The target is the addiction module toxin RelE from Paenibacillus.

Target sequence: MYKVEIYEDEYGDSELKDWLRELKRRKNHGIKEARIVLNQIHYCIERIKWEGTYVPGQIAKHIVDDIWELRPDKYRVMFFQVKEGRFILLNHFRKETQKTPPKQIRKAIQLRDDWNKRNH

Starting nanobody, numbered sequentially along the chain: QVQLQESGGGLVQAGGSLRLSCTTSGFSFSTAYLSWFRQAPGEEREFVGAIYGDGDYIDYADSVKGRFTISRDNAKNTFYLQMNSLKTEDTAVYYCAKGELDIEGRTPDDFDYWGQGTQVTVSS

All structures and binding effects here are model predictions, and experiments might show something different.

## Candidate 1: T31V+L101I+E104H

T31V+L101I+E104H comes out far behind the starting nanobody in the prediction. In the start, CDR1 residue T31 only grazes the target, while CDR3 residue L101 rests against the target's helical residues L20, I41 and H42. The binder's E104 makes a backbone hydrogen bond with V4 on a target strand. The candidate cannot be placed reliably, so its contacts are unknown and no single change can be blamed. The start remains the working design.

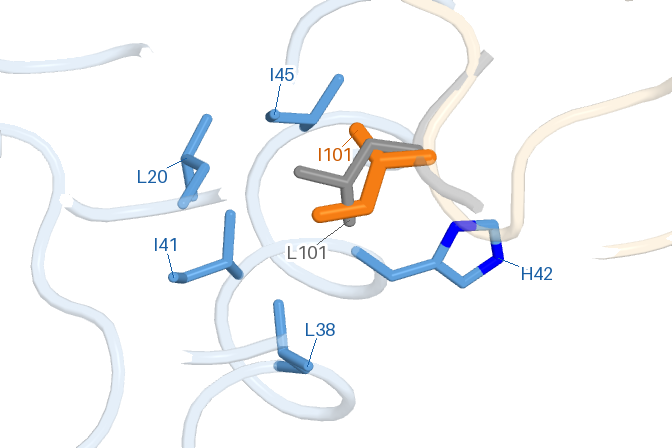
L101I, with the old side chain in gray, the new one in orange, and target residues L20, L38, I41, H42 and I45 in blue. The close-ups each come from a single predicted structure, whose polar contacts are dashed; a bond that most other predictions lack is treated as absent in the text.

## Candidate 2: L101F+D102K+D109E

L101F+D102K+D109E, all in CDR3, is predicted to be very harmful. The binder's D102 sits near the target's similarly charged E46, so a lysine looks reasonable on paper. But the candidate also enlarges L101 and lengthens D109, which forms a salt bridge with target R21. With no dependable pose, these effects cannot be separated.

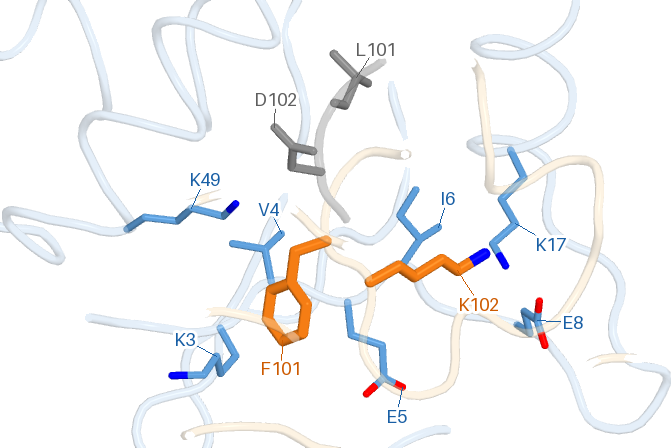
L101F+D102K laid onto the earlier pose, with target residues including V4, I6, K17 and K49.

## Candidate 3: E100Q+E104D

The conservative pair E100Q+E104D falls far behind in the prediction. Glutamine removes the charge that the binder's E100 uses to pair with target K27. Aspartate at 104 shortens the side chain but keeps an acid at a position next to target E5. Either could matter, and the model finds no convincing way to dock the result.

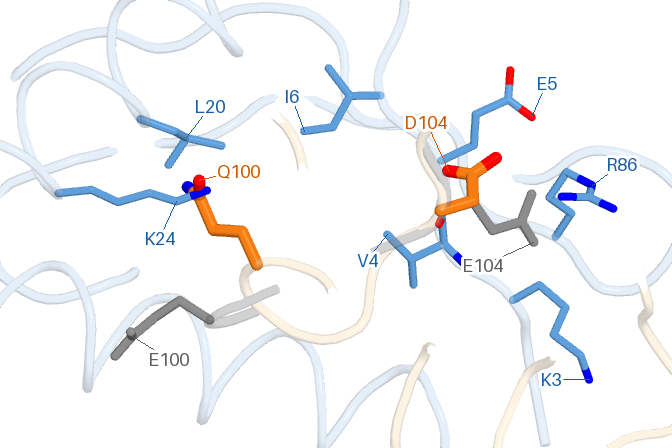
E100Q+E104D overlaid on the earlier pose, with target residues including K3, V4, E5 and K24.

## Candidate 4: Y52L

On its own, the CDR2 change Y52L is predicted to be strongly harmful. The tyrosine lies against target K49, and with leucine the nanobody has no well-defined placement. An aromatic ring offers a broad face for a lysine's long side chain, which a smaller, branched leucine probably cannot match.

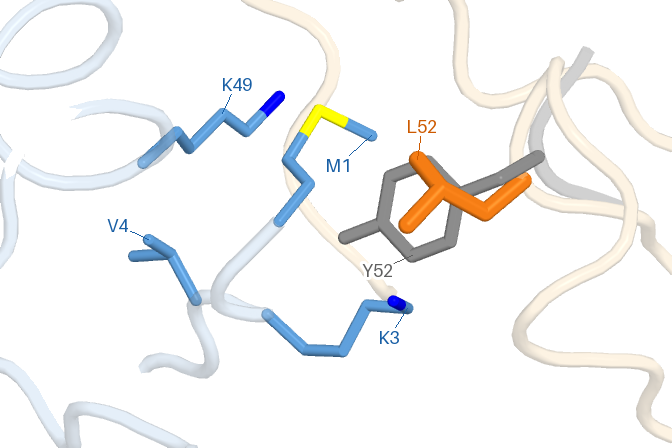
Y52L laid onto the earlier pose, beside target M1, K3, V4 and K49.

## Candidate 5: L101P+I103R+E104V

L101P+I103R+E104V comes out far behind in the prediction, without a reliable pose. In the working design, I103 nestles among target V4, E5, I6 and I45, a largely hydrophobic patch where strand meets helix. Arginine would bring a charge into that patch, and proline at 101 would restrict the loop's backbone. Both are plausible problems, and the effect of valine at 104 is hidden among them.

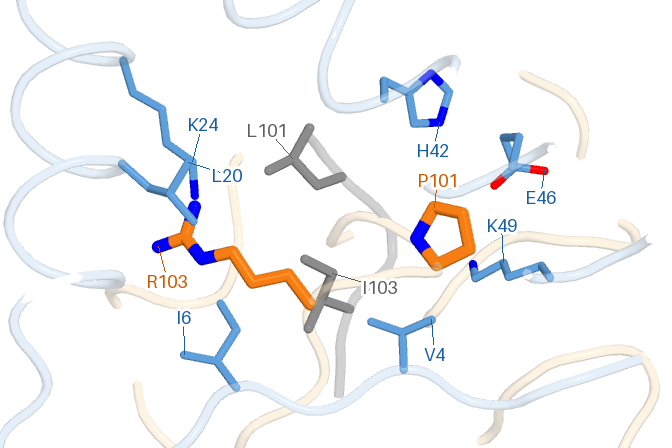
L101P+I103R superimposed on the earlier pose, with target residues including V4, I6, L20 and H42.

## Candidate 6: Y52L+L101F

Y52L+L101F is predicted to be harmful, though less so than Y52L alone. It removes the ring beside target K49 and adds one where the binder meets target L20, I41 and H42. Phenylalanine may offset part of the loss, but neither candidate has a trustworthy pose to show how.

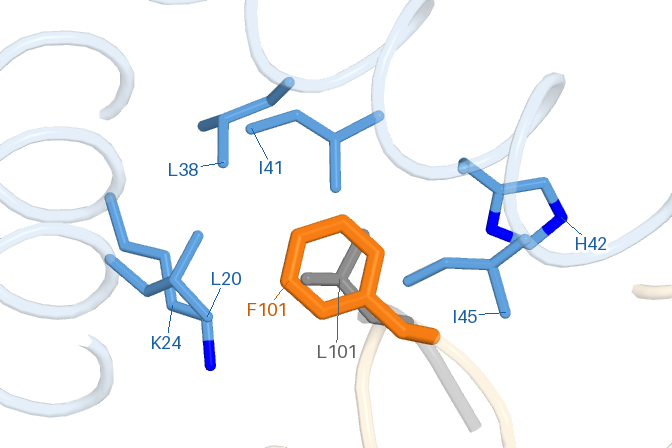
L101F among target L20, K24, L38, I41, H42 and I45.

## Candidate 7: L101H

The single change L101H comes out behind in the prediction. Two of the leucine's target partners, L20 and I41, have purely hydrocarbon side chains, so a polar histidine ring is probably a poorer match. That is an inference from the old contacts, since the new placement is uncertain.

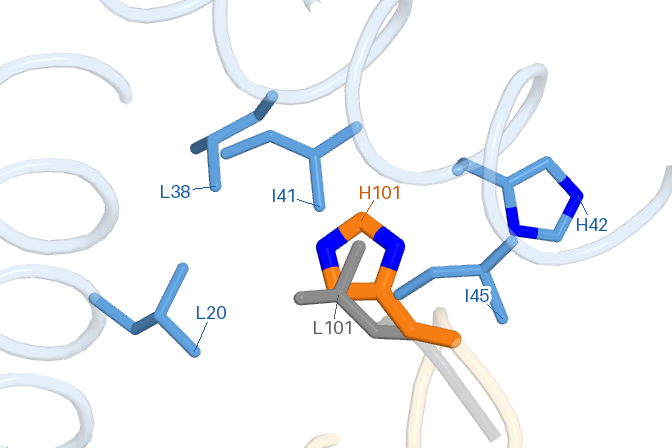
L101H with target L20, L38, I41, H42 and I45.

## Candidate 8: Y52E+L101S+E104H

The prediction puts Y52E+L101S+E104H far behind. Glutamate gives up the ring that lies on target K49, serine offers little to cover target L20 and I41, and histidine replaces the acid near target E5. Lost packing is a likely cause, though no credible pose is available to check. The working design is still the start.

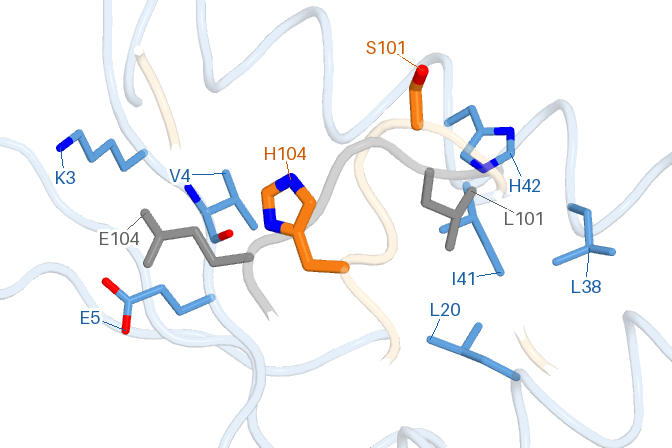
E104H+L101S with target residues including K3, E5, L20 and I41.

## Candidate 9: E104I

E104I is predicted to be helpful and gives the new working design. The glutamate held a negative charge close to target E5. Isoleucine keeps the backbone hydrogen bond with target V4 and lays its side chain against V4 and E5. Relief of repulsion probably contributes, and beta-branched residues also suit the extended backbone needed to pair with a strand. Elsewhere, the binder's T31 gains a backbone hydrogen bond to target K49 as D102 loses one.

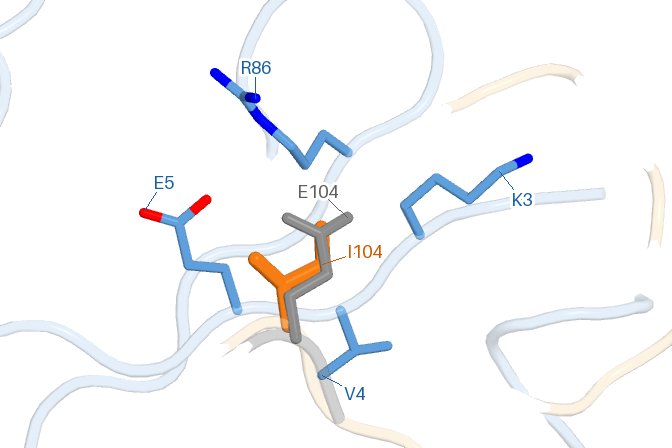
E104I beside target K3, V4, E5 and R86.

## Candidate 10: D112P

D112P, near the end of CDR3, lands far behind the working design in the prediction. The aspartate touches the target's helical K24 and forms a salt bridge with it. Proline removes that charge and constrains the backbone, and either effect could explain why the nanobody no longer settles into a clear pose.

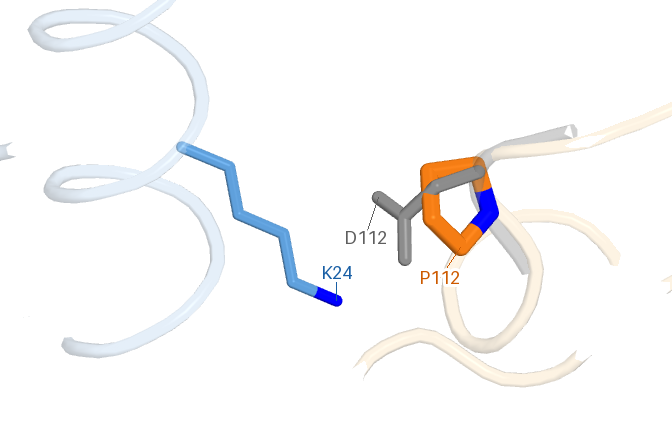
D112P laid onto the earlier pose, next to target K24.

## Candidate 11: A32S+E100G+I104L

A32S+E100G+I104L is predicted to be very harmful, and its placement is unresolved. The binder's A32 has no lasting contact to lose. Glycine at 100 drops the salt bridge to target K27 and may loosen the loop, while leucine at 104 gives up beta branching beside target V4 and E5. The two CDR3 changes are the likelier causes, but neither is isolated.

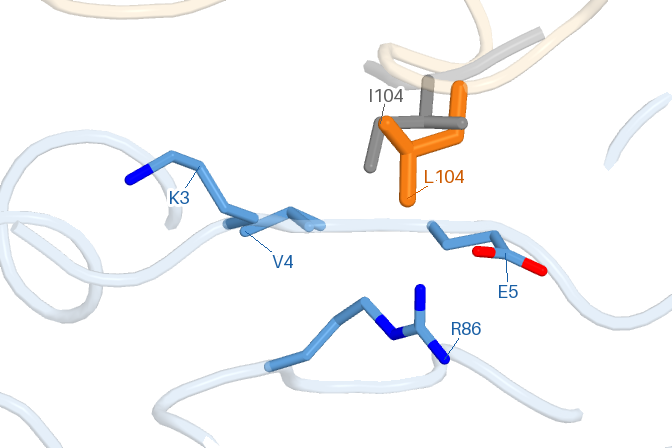
I104L overlaid on the earlier pose, with target K3, V4, E5 and R86.

## Candidate 12: Y52F+D56S

In CDR2, Y52F+D56S comes out ahead in the prediction, and both changes are carried forward. The binder's Y52 by now leans on target K3, and phenylalanine keeps that contact while adding target M1. Serine at 56 trades a salt bridge with K3 for a hydrogen bond. Meanwhile, the binder's L101 reaches target I45 and D102 regains its bond to target K49, though I103 and D109 lose some packing. Credit cannot be divided, but the contrast with Y52L suggests that a ring at 52 matters.

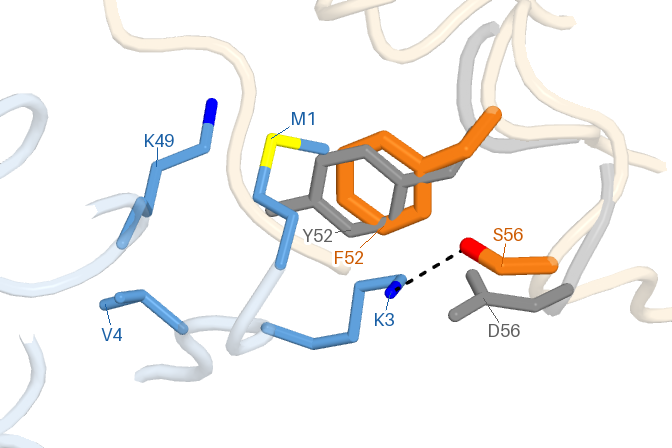
Y52F+D56S with target M1, K3, V4 and K49.

## Candidate 13: T31S

T31S is predicted to be helpful and joins the working design. Threonine touched target M1 and made a backbone hydrogen bond to target K49. Serine keeps that bond, leaves M1, rests against target W50 and adds a hydrogen bond to target E46. Losing a methyl group may let this part of CDR1 fit the target helix more closely.

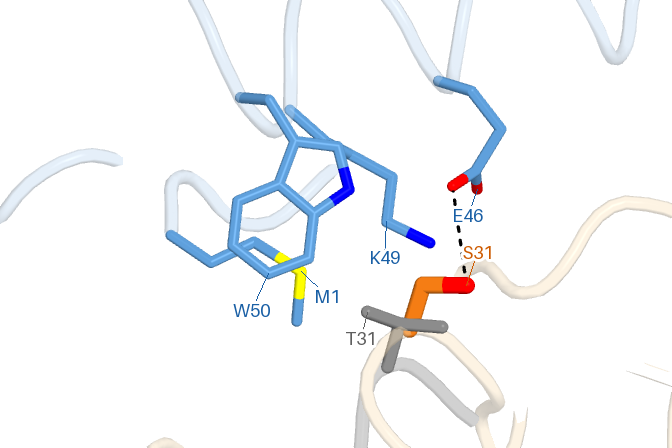
T31S near target M1, E46, K49 and W50.

## Candidate 14: I104F

With I104F, the nanobody comes out far behind in the prediction. Phenylalanine touches target K3 and E5 just as isoleucine does, and the backbone bond to target V4 survives. The one visible loss is the hydrogen bond from the binder's S56 to K3, which hardly explains so large a drop. A bulky ring may suit this strand edge less well than a compact, beta-branched side chain.

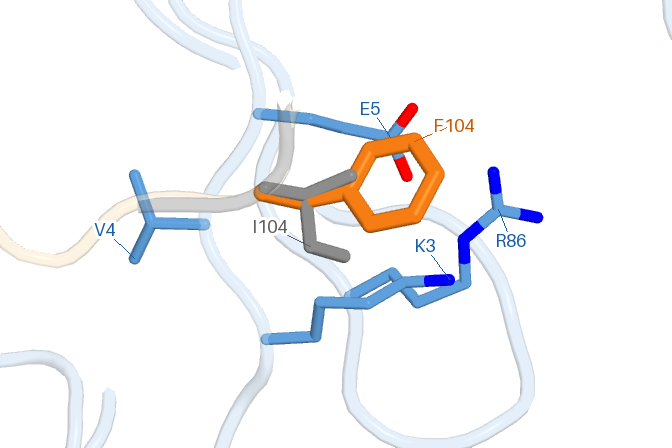
I104F against target K3, V4, E5 and R86.

## Candidate 15: F52Y+G105T+T107R

F52Y+G105T+T107R is predicted to be helpful, and all three changes are kept. The restored tyrosine hydrogen bonds to the backbone of target Y2 and V4, which phenylalanine's side chain cannot do, and touches target K49 as well as M1 and K3. In CDR3, two positions without steady contacts now reach the target: T105 brushes K17, and R107 forms a salt bridge with E8.

Nearby, the binder's S56 shifts its hydrogen bond from target K3 to the M1 backbone, and D110 lies against target K17 but also nears the acidic E8. The binder's S31 and L101 lose touch with target W50 and I45, respectively. The new bonds at 52 and 107 plausibly drive the gain, though neither is tested alone.

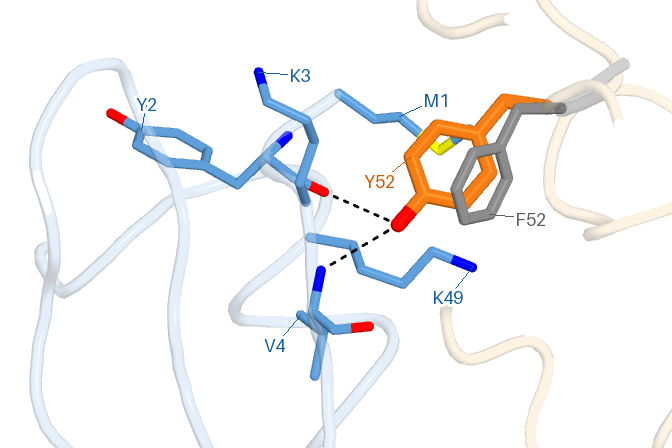
F52Y with target M1, Y2, K3, V4 and K49.

## Candidate 16: S31T+S56D+D109E

S31T+S56D+D109E comes out behind in the prediction. Threonine at 31 keeps the bond to target K49 and adds contact with W50, and position 109 only skims target R21 with either acid. The losses cluster in CDR2: D56 lacks serine's bond to the target's M1 backbone, and Y52 loses its M1 contact and its bonds to target Y2 and V4. A loosened hold on the target's N-terminus may explain the result.

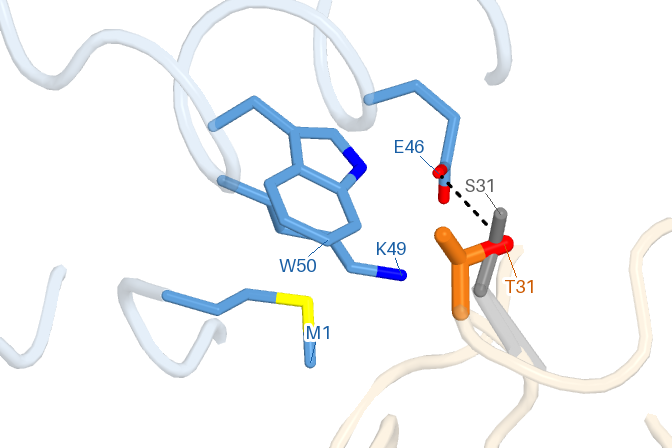
S31T beside target M1, E46, K49 and W50.

## Candidate 17: E100Q+I104E+D110L

E100Q+I104E+D110L is predicted to be severely harmful. It neutralizes the binder's E100, which pairs with target K27, and D110, which pairs with target K17 and R21. It also returns an acid to the position beside target E5. Poorer charge matching is a reasonable explanation, but the candidate cannot be docked with confidence.

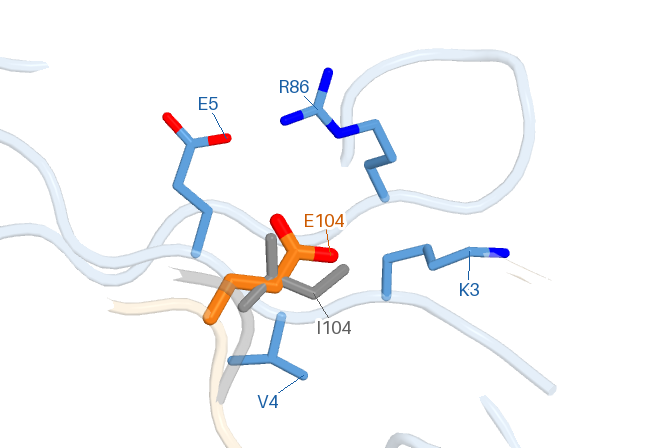
I104E with target K3, V4, E5 and R86.

## Candidate 18: S30M+D54V+D109Y

S30M+D54V+D109Y comes out far behind in the prediction and adopts a different pose. The binder's D54 had touched target M1 and W50 and hydrogen bonded to the M1 backbone. Valine keeps only W50 and makes a backbone bond to target E46. Positions 30 and 109, previously marginal, now press on target Y43 and K24, respectively. These new contacts apparently do not make up for leaving the earlier arrangement.

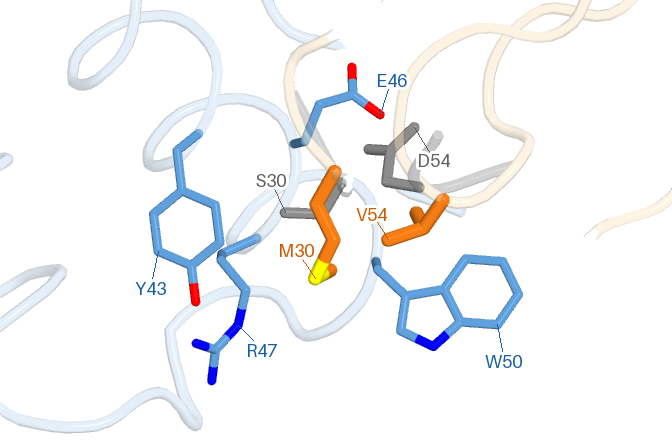
D54V+S30M, with the old binder laid onto the new pose, near target Y43, E46, R47 and W50.

## What RelE wants from a binder

The best design is candidate 15, which comes out far ahead of the start in the prediction and has a confidently modelled interface. It carries T31S+D56S+E104I+G105T+T107R, with tyrosine back at 52.

Final sequence: QVQLQESGGGLVQAGGSLRLSCTTSGFSFSSAYLSWFRQAPGEEREFVGAIYGDGSYIDYADSVKGRFTISRDNAKNTFYLQMNSLKTEDTAVYYCAKGELDIITRRPDDFDYWGQGTQVTVSS

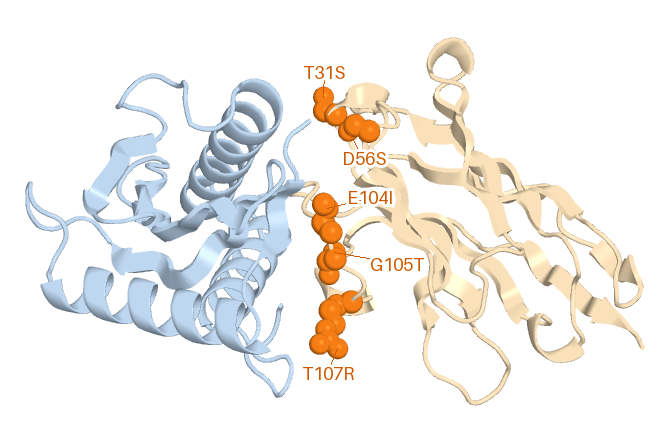
The final complex, with the target in pale blue, the binder in pale orange, and side chains that differ from the start as orange spheres.

The predictions favor an aliphatic core in CDR3. The binder's L101 covers target L20, I41 and H42, I103 fits against target V4, I6 and I45, and I104 pairs its backbone with target V4. At 104, isoleucine is preferred to both glutamate and phenylalanine.

Around that core, they favor matched charges: acids at binder positions 100, 110 and 112 facing the target's helical K17, R21, K24 and K27, and arginine at 107 facing target E8. Most of this evidence comes from combined changes, so the value of each salt bridge is uncertain.

Near the target's N-terminus, the favored arrangement has an aromatic ring at binder position 52, with tyrosine able to bond to the target backbone, and small polar residues at 54 and 56 bonding to target M1. In CDR1, serine is preferred to threonine at 31, beside target K49.

The single changes also argue against leucine at 52, histidine at 101 and proline at 112. More broadly, combinations that strip the hydrophobic core or remove the acids facing the target's basic helix are predicted to weaken binding.